Researcher: The target is a DUF6894 domain-containing protein from an unclassified Sphingomonas: MLFLLILSPVQDVGGSIPHTDEMERYFLYLNEPGSRIADDEGFLAVDLNDAIRVATAGAREIMAAEILSGKLCFATSIQILNGRGATMHTAWFKDLVLVTDR

The starting nanobody, numbered sequentially along its chain, is: QVQLQESGGGLVAAGGSLRLSCAASGNVYTIRMSGWYRQAPGKERELVASILASPFIHYADSVKGRFTISRDNAKNTVYLAMASLKPEDTAVYYCAAATKASDGDSKLREEDVDYWGQGTQVTVSS

Predicted structure:
């Protein structure tokens, strides 16, 4: 569902944020072994690359917290969907960090 | 064990803004989800907002667009920024934390809460 048809164009009623024009809504799923956690609200992003940046920051935030507890699970991913439910990208945690042993 | 300490409550006029803080101490790295509950006199305690990580956030319908939850991991502190406050937002607000993520969504369910703060009073006057 494109935001222009049902939601009407963003109407500037005294509080406009001009750089939100032509935003799209994306949804995230956090896929962990044994569970899948949905982003209830979705979020607005300029394009898919912007949505990927948001998902990547979230993934790294989660990995940082895991490391502080002495764990890191590389089977985890964040899946990015558009407003029509189509998967646009999957951010695998293992692809978002560089692990070295030297 | 984890201890949660709320601050920032108080009296505010309708339409006003307030920011609650919840500082966590102890084994804070075991926390997977944090959130805010509230309880008005004579009512059941209800979830206001919860966060696993940005953008994995849940808001109650009654506060969407007015309240914002956020977390500063460097300070082990969770915030609830409240704007456009209404008399019906009057309640004791409780910080909540869980060591396990919810199943299916970013909602921190009361039965899954492992740690509660002592609560902070928010009073919104007409």
């Amino acid at each position: 569902m494109l935001f222009l048809l049902i939601l009407s164009p963003v109407q500037d009623v005294g509080g406009s944020i001009p750089h939100t024009d032509e935003m799209e809504r994306y949804f995230l799923y956090l896929n962990e072994p044994g569970s899948r956690i949905a982003d209830d609200e979705g979020f607005l992003a300029v394009d898919l690359n912007d949505a990927i940046r948001v998902a990547t920051a979230g993934a790294r935030e989660i990995m940082a917290a895991e490391i502080l507890s002495g764990k890191l699970c590389f089977a985890t991913s964040i899946q990015i969907l558009n407003g029509r439910g189509a998967t646009m990208h999957t951010a695998w945690f293992k692809d978002l960090v560089l692990v070295t042993d030297r | 064990q984890v201890q949660l300490q709320e601050s920032g409550g108080g009296l505010v006029a309708a339409g006003g803004s307030l920011r609650l803080s919840c500082a966590a101490s102890g084994n804070v790295y075991t926390i997977r989800m944090s959130g805010w509950y509230r309880q008005a006199p004579g009512k059941e305690r209800e979830l206001v907002a919860s966060i696993l990580a940005s953008p994995f956030i849940h808001y109650a319908d009654s506060v969407k667009g007015r309240f914002t939850i956020s977390r500063d991991n460097a300070k082990n502190t969770v915030y609830l920024a409240m704007a456009s406050l209404k008399p019906e937002d009057t309640a004791v607000y409780y910080c909540a934390a869980a060591t396990k993520a919810s199943d299916g969504d970013s909602k921190l369910r009361e039965e899954d809460v492992d740690y509660w703060g002592q609560g902070t009073q928010v009073t919104v006057s007409s």

Modeller: All structures and binding outcomes here are computed predictions, not measurements.

Researcher: Is R32Y, in the binder's CDR1 loop, worth pursuing for binding?

Modeller: No, it is predicted to bind worse, so the start remains the working design. Arg32 forms a salt bridge with target Glu32, whereas tyrosine offers only a hydrogen bond. The bridge from framework Arg71 to target Glu61 also disappears, suggesting that charge pairing matters here.

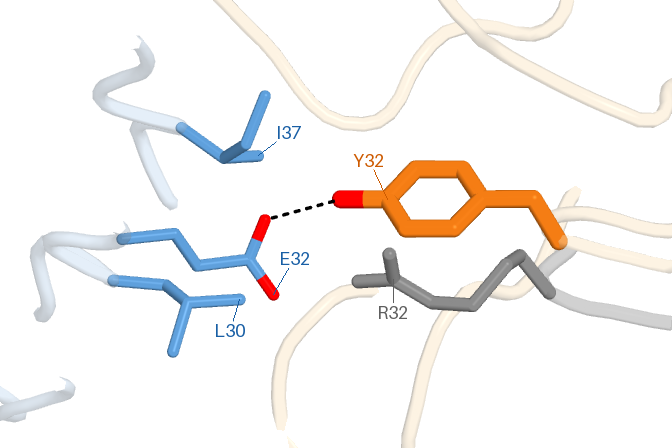
R32Y is shown with the old side chain in gray, the new in orange, and target Leu30, Glu32 and Ile37 in blue. These views use one predicted model apiece and draw its polar contacts as dashes; the text goes by what most predictions agree on, which may be fewer bonds.

Researcher: By your best estimate, does D103G/D105N in CDR3 strengthen, weaken or preserve binding?

Modeller: Strengthens, by this estimate, and both changes enter the working design. Asp103 only grazes target Ser35 and Arg36, and glycine makes no lasting contact. Asp105 sits near the target's likewise negative Asp40, while asparagine hydrogen-bonds to it. Relief of that repulsion may outweigh the loss of hydrogen bonds to target Arg36 and Ala38 and of packing on Glu41, though neither change is tested alone.

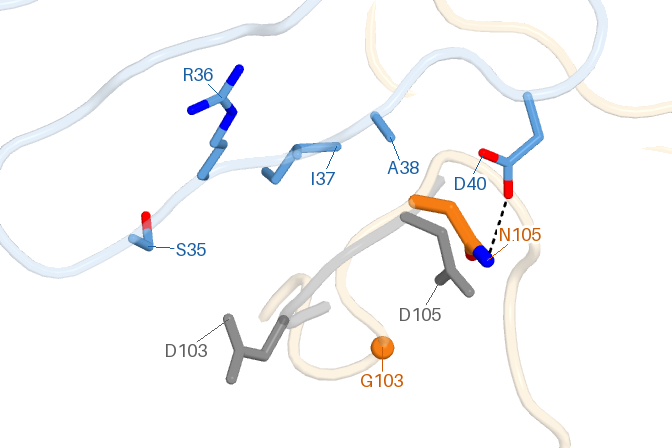
D103G/D105N is shown beside target Ser35, Arg36, Ile37, Ala38 and Asp40.

Researcher: How does I57H in CDR2 fare against the working design?

Modeller: About equally in the prediction, and it is not kept. Ile57 brushes target Asp39 and Glu41, and histidine brushes just Glu41, as befits a peripheral position. Binder Ser106 loses its backbone hydrogen bond to target Ala38 without evident cost.

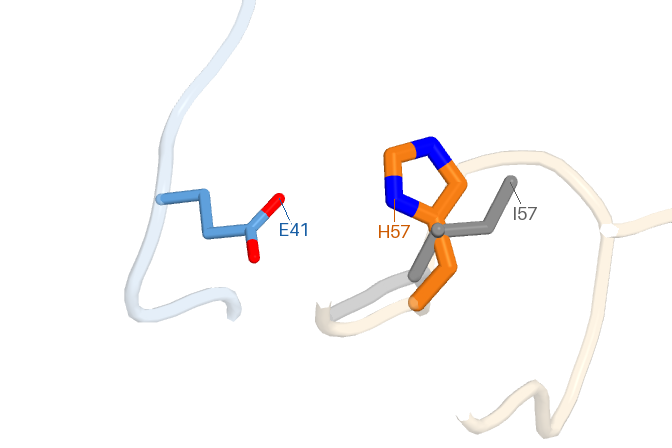
I57H is shown beside target Glu41.

Researcher: Would L52N in CDR2 be preferred for engaging the target?

Modeller: No, the working design is predicted to bind far better. Leu52 nestles against target Leu30, Ile37 and Ile62, while asparagine hardly reaches Ile37. A polar amide is probably a poor cover for this hydrophobic patch, and leucine stays.

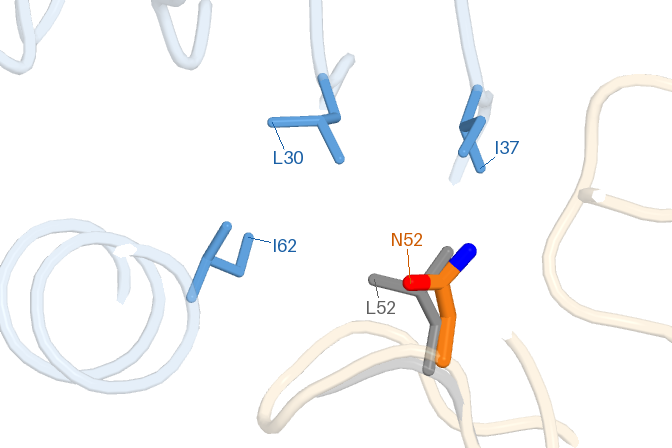
L52N is shown with target Leu30, Ile37 and Ile62.

Researcher: Would S54L, in the same loop, hurt the binder's grip?

Modeller: Yes, it is expected to weaken binding, so serine stays. Either residue makes a backbone hydrogen bond with target Glu61, and binder Pro55 even gains packing against target Phe43. The contacts do not explain the loss, though leucine may be too bulky here.

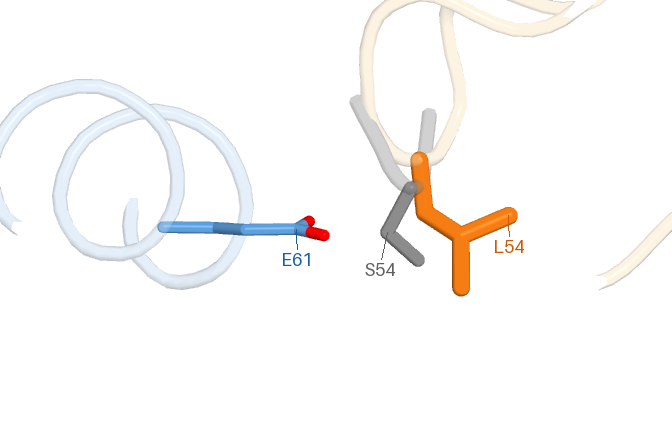
S54L is shown beside target Glu61.

Researcher: What happens to predicted affinity with the neighbouring change P55D?

Modeller: It falls, and proline is retained. Pro55 rests against target Leu28 and the helix residues Val54 and Gly58, of which aspartate keeps only Leu28. Binder Leu52 also loses its hold on target Leu30 and Ile62. A charge seems to unsettle this nonpolar region, despite an added hydrogen bond from binder Ser54 to target Glu61.

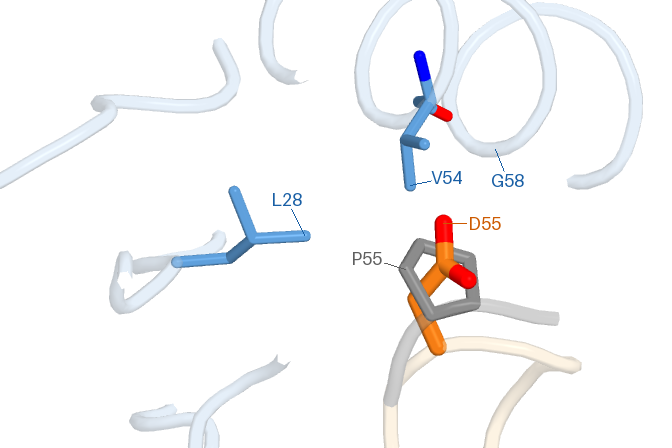
P55D is shown with target Leu28, Val54 and Gly58.

Researcher: Is S106T in CDR3 worth pursuing?

Modeller: Yes, it is predicted to bind better and joins the working design. Both residues form a backbone-to-backbone hydrogen bond with Ala38 on a target strand, so the contacts leave the gain unexplained. Threonine's branched side chain favors an extended backbone, which might steady that pairing.

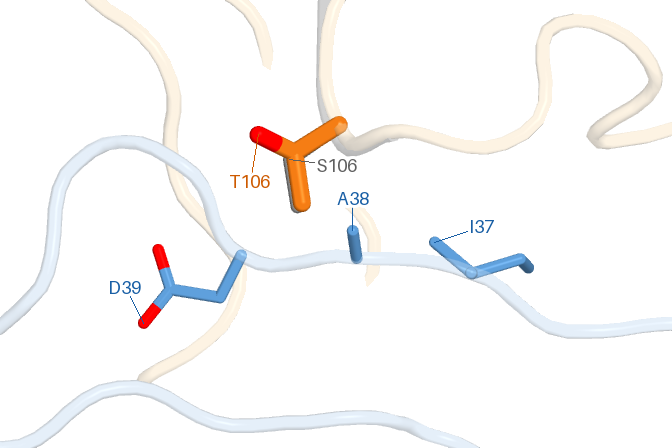
S106T is shown alongside target Ile37, Ala38 and Asp39.

Researcher: What is your best estimate for N105L, next door: stronger, weaker or preserved binding?

Modeller: Much weaker, by this estimate, so asparagine stays. In the working design, Asn105 now only skims target Ile37, Ala38 and Asp40. Leucine does the same, and framework Lys64 gains packing on target Glu41, none of which accounts for the drop. Perhaps a large hydrophobic group is unwelcome beside the target's Asp40.

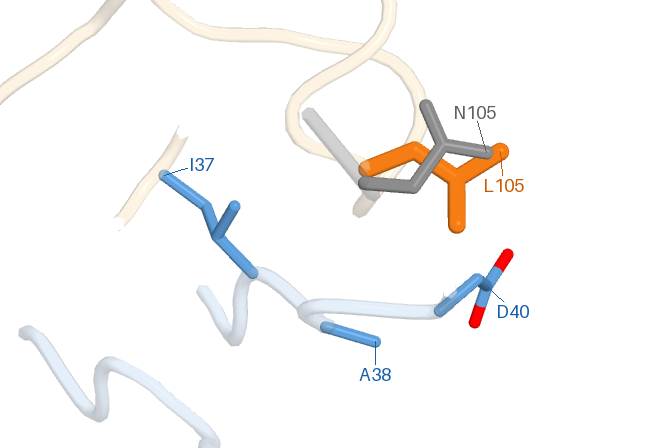
N105L is shown with target Ile37, Ala38 and Asp40.

Researcher: How does A101W/T106D in CDR3 fare?

Modeller: Far worse, as modelled, and neither change is kept. Tryptophan lies against target Ile37 as alanine does, and binder Ser54 gains a hydrogen bond to target Glu61. Asp106 preserves the backbone bond to target Ala38 but brings negative charge near target Asp39. Repulsion is a plausible cause, although tryptophan's bulk could also contribute.

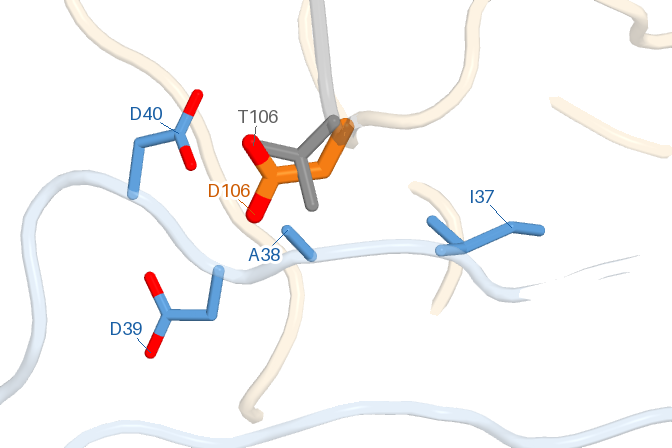
T106D is shown with target Ile37, Ala38, Asp39 and Asp40.

Researcher: Would A101S be preferred over the working design?

Modeller: No, neither is predicted to bind better, so alanine remains. Serine keeps the same packing against target Ile37, which suggests there is room for a hydroxyl but little use for one.

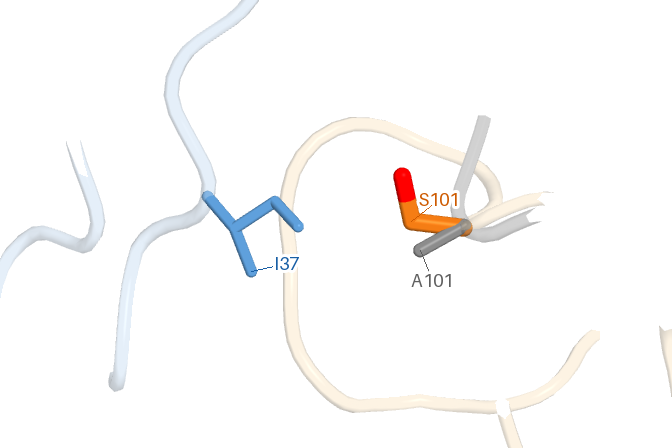
A101S is shown beside target Ile37.

Researcher: Would F56L/I57K/Y59H in CDR2 hurt the binder's grip?

Modeller: No, it is predicted to improve it, and this becomes the working design. Phe56 contacts target Leu28, Tyr29, Leu30, Asp39 and Ile78, while the smaller leucine keeps only Leu28 and Asp39. Lys57, like isoleucine, just grazes target Asp39 and Glu41. Where Tyr59 scarcely meets target Glu41, histidine packs against it and hydrogen-bonds through both backbone and side chain.

In the framework, Asn73 gains a hydrogen bond to target Glu61, and Lys64 loses its salt bridge with target Glu41. The new polar contacts may drive the gain, but no single change can be credited.

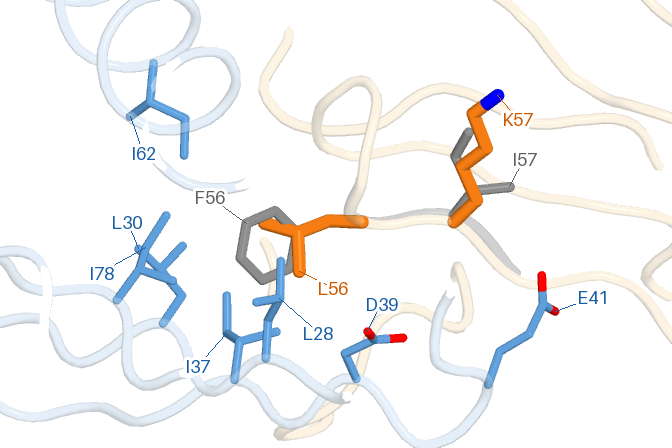
F56L/I57K is shown with target Leu28, Leu30, Ile37, Asp39, Glu41, Ile62 and Ile78.

Researcher: Describe the effect on predicted affinity of Y29K/L56E, spanning CDR1 and CDR2.

Modeller: It falls sharply, and both changes are dropped. In the working design, binder Tyr29 leans on target Leu68, and Leu56 on target Leu28 and Asp39. The variant cannot be placed reliably on the target, so its contacts are unknown. Glutamate near target Asp39 could be repelled, and lysine may suit target Leu68 poorly, but both ideas are conjecture.

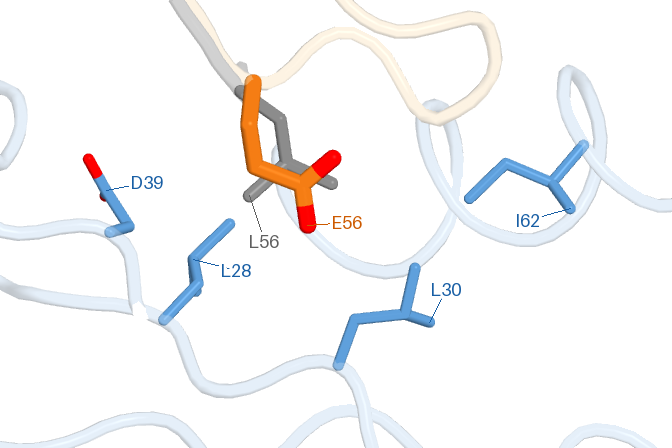
L56E is shown laid onto the earlier design's pose, with target Leu28, Leu30, Asp39 and Ile62.

Researcher: Is K57Q/N105S, in CDR2 and CDR3, worth pursuing?

Modeller: Not for binding, which is predicted to be about unchanged, so the working design stands. Gln57 remains at the fringe of target Asp39 and Glu41, while Ser105 brushes target Ile37 and Ala38 but no longer Asp40. Packing appears between binder Ala101 and target Ile37, and between binder Thr106 and target Asp39, without net benefit. The charge on Lys57 seems dispensable in this pairing.

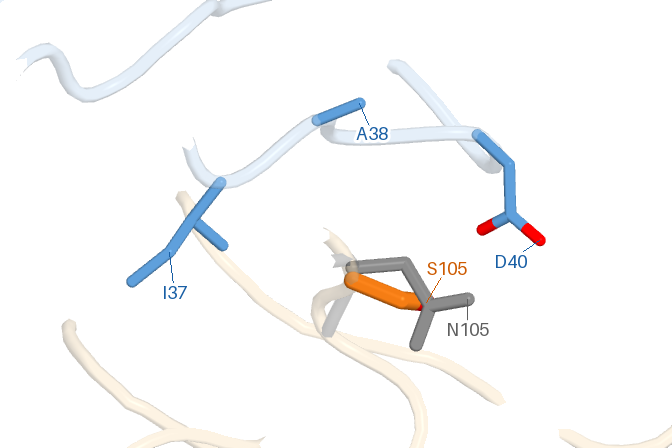
N105S is shown with target Ile37, Ala38 and Asp40.

Researcher: Would you estimate that Y29Q/S54A, in CDR1 and CDR2, strengthens, weakens or preserves binding?

Modeller: Preserves it, by this estimate, and the pair is not adopted. Gln29 maintains the packing on target Leu68 and adds a backbone hydrogen bond with target Ser69. Ala54 keeps the backbone bond to target Glu61 but lacks the one serine's hydroxyl now makes. These effects may cancel, or both may be small.

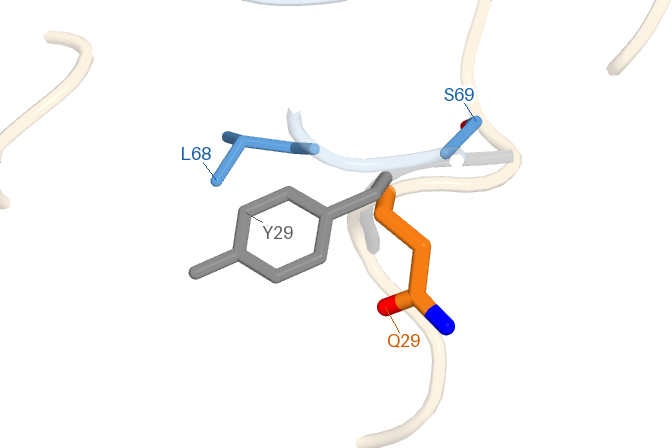
Y29Q is shown beside target Leu68 and Ser69.

Researcher: How does L56Y/N105A, in CDR2 and CDR3, compare with the working design?

Modeller: It fares far worse in the prediction and is set aside. Tyr56 keeps target Leu28 and trades Asp39 for Leu30 and Ile78. Ala105 skims target Ile37 and Ala38, losing asparagine's light contact with Asp40. The contacts give no clear cause. Tyrosine's hydroxyl may sit badly among nonpolar residues, or binder position 105 may need a polar group.

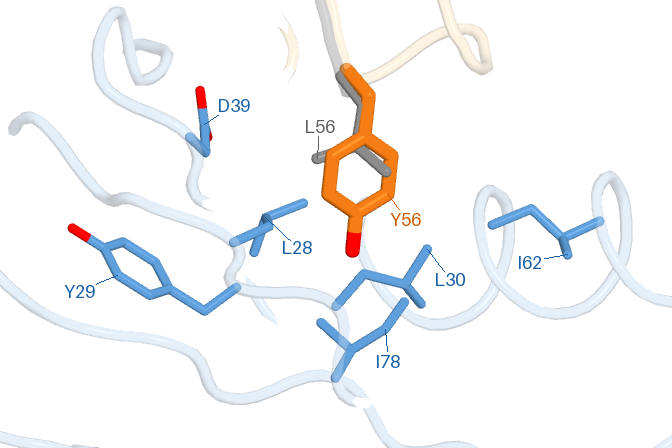
L56Y is shown with target Leu28, Tyr29, Leu30, Asp39, Ile62 and Ile78.

Researcher: Would Y29F/H58Y, in CDR1 and CDR2, be preferred for engaging the target?

Modeller: No, predicted binding is about level, and the working design stays. Phe29 covers target Leu68 as tyrosine does, so the hydroxyl appears unnecessary. Binder residue 58 makes only glancing contact with target Glu41, whichever ring it carries.

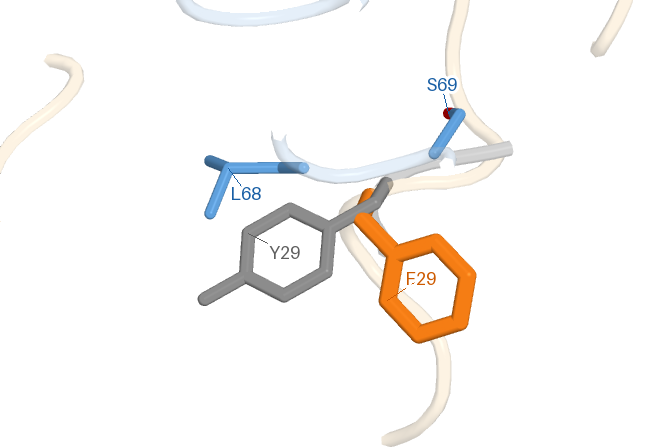
Y29F is shown beside target Leu68 and Ser69.

Researcher: Would G104S in CDR3 hurt the binder's grip?

Modeller: No, binding is expected to hold steady, and glycine is retained. Serine makes the same main-chain hydrogen bond with target Ala38, and binder Ala101 gains packing on target Ile37. Because the bond uses backbone atoms, it can probably tolerate a small side chain.

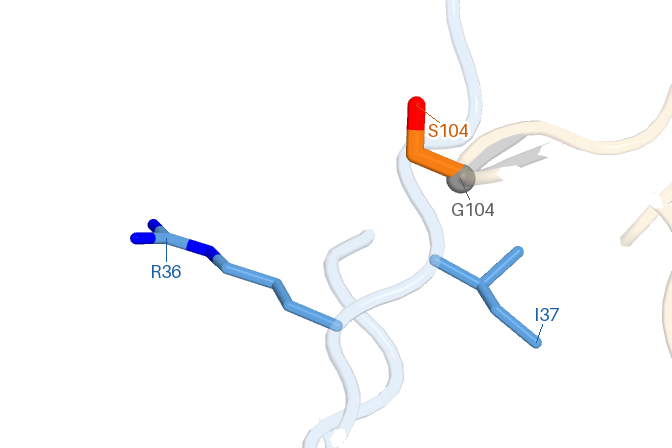
G104S is shown with target Arg36 and Ile37.

Researcher: Which design is best overall?

Modeller: The one carrying F56L/I57K/Y59H/D103G/D105N/S106T. It is predicted to bind far better than the start, with a confidently modelled interface. Its sequence is: QVQLQESGGGLVAAGGSLRLSCAASGNVYTIRMSGWYRQAPGKERELVASILASPLKHHADSVKGRFTISRDNAKNTVYLAMASLKPEDTAVYYCAAATKASGGNTKLREEDVDYWGQGTQVTVSS

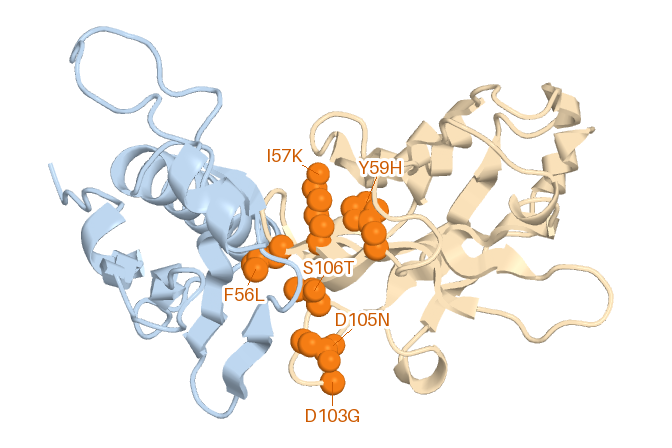
The final complex is shown with the target in pale blue, the binder in pale orange, and side chains that differ from the start as orange spheres.

Researcher: What does this target want from a binder?

Modeller: The predictions favor a nonpolar CDR2 centre, with Leu52, Ala53, Pro55 and Leu56 covering the target surface around Leu28, Leu30, Ile37, Val54 and Ile62. Around it, they favor positive or hydrogen-bonding partners for the target's acids: binder Arg32 for Glu32, His59 for Glu41, and Ser54, Arg71 and Asn73 for Glu61.

In CDR3, they favor backbone pairing of residues 104 and 106 with target Ala38, with threonine at 106 and a compact, neutral, polar residue at 105. Binder position 29 can meet target Leu68 with an aromatic ring or glutamine, and positions 57, 58, 101 and 104 allow some variation.

They disfavor polar or charged replacements at binder positions 52 and 55, leucine at 54 or 105, and tyrosine at 32. Acidic side chains near target Asp39 and Asp40 also look best avoided, although that evidence comes only from combined changes.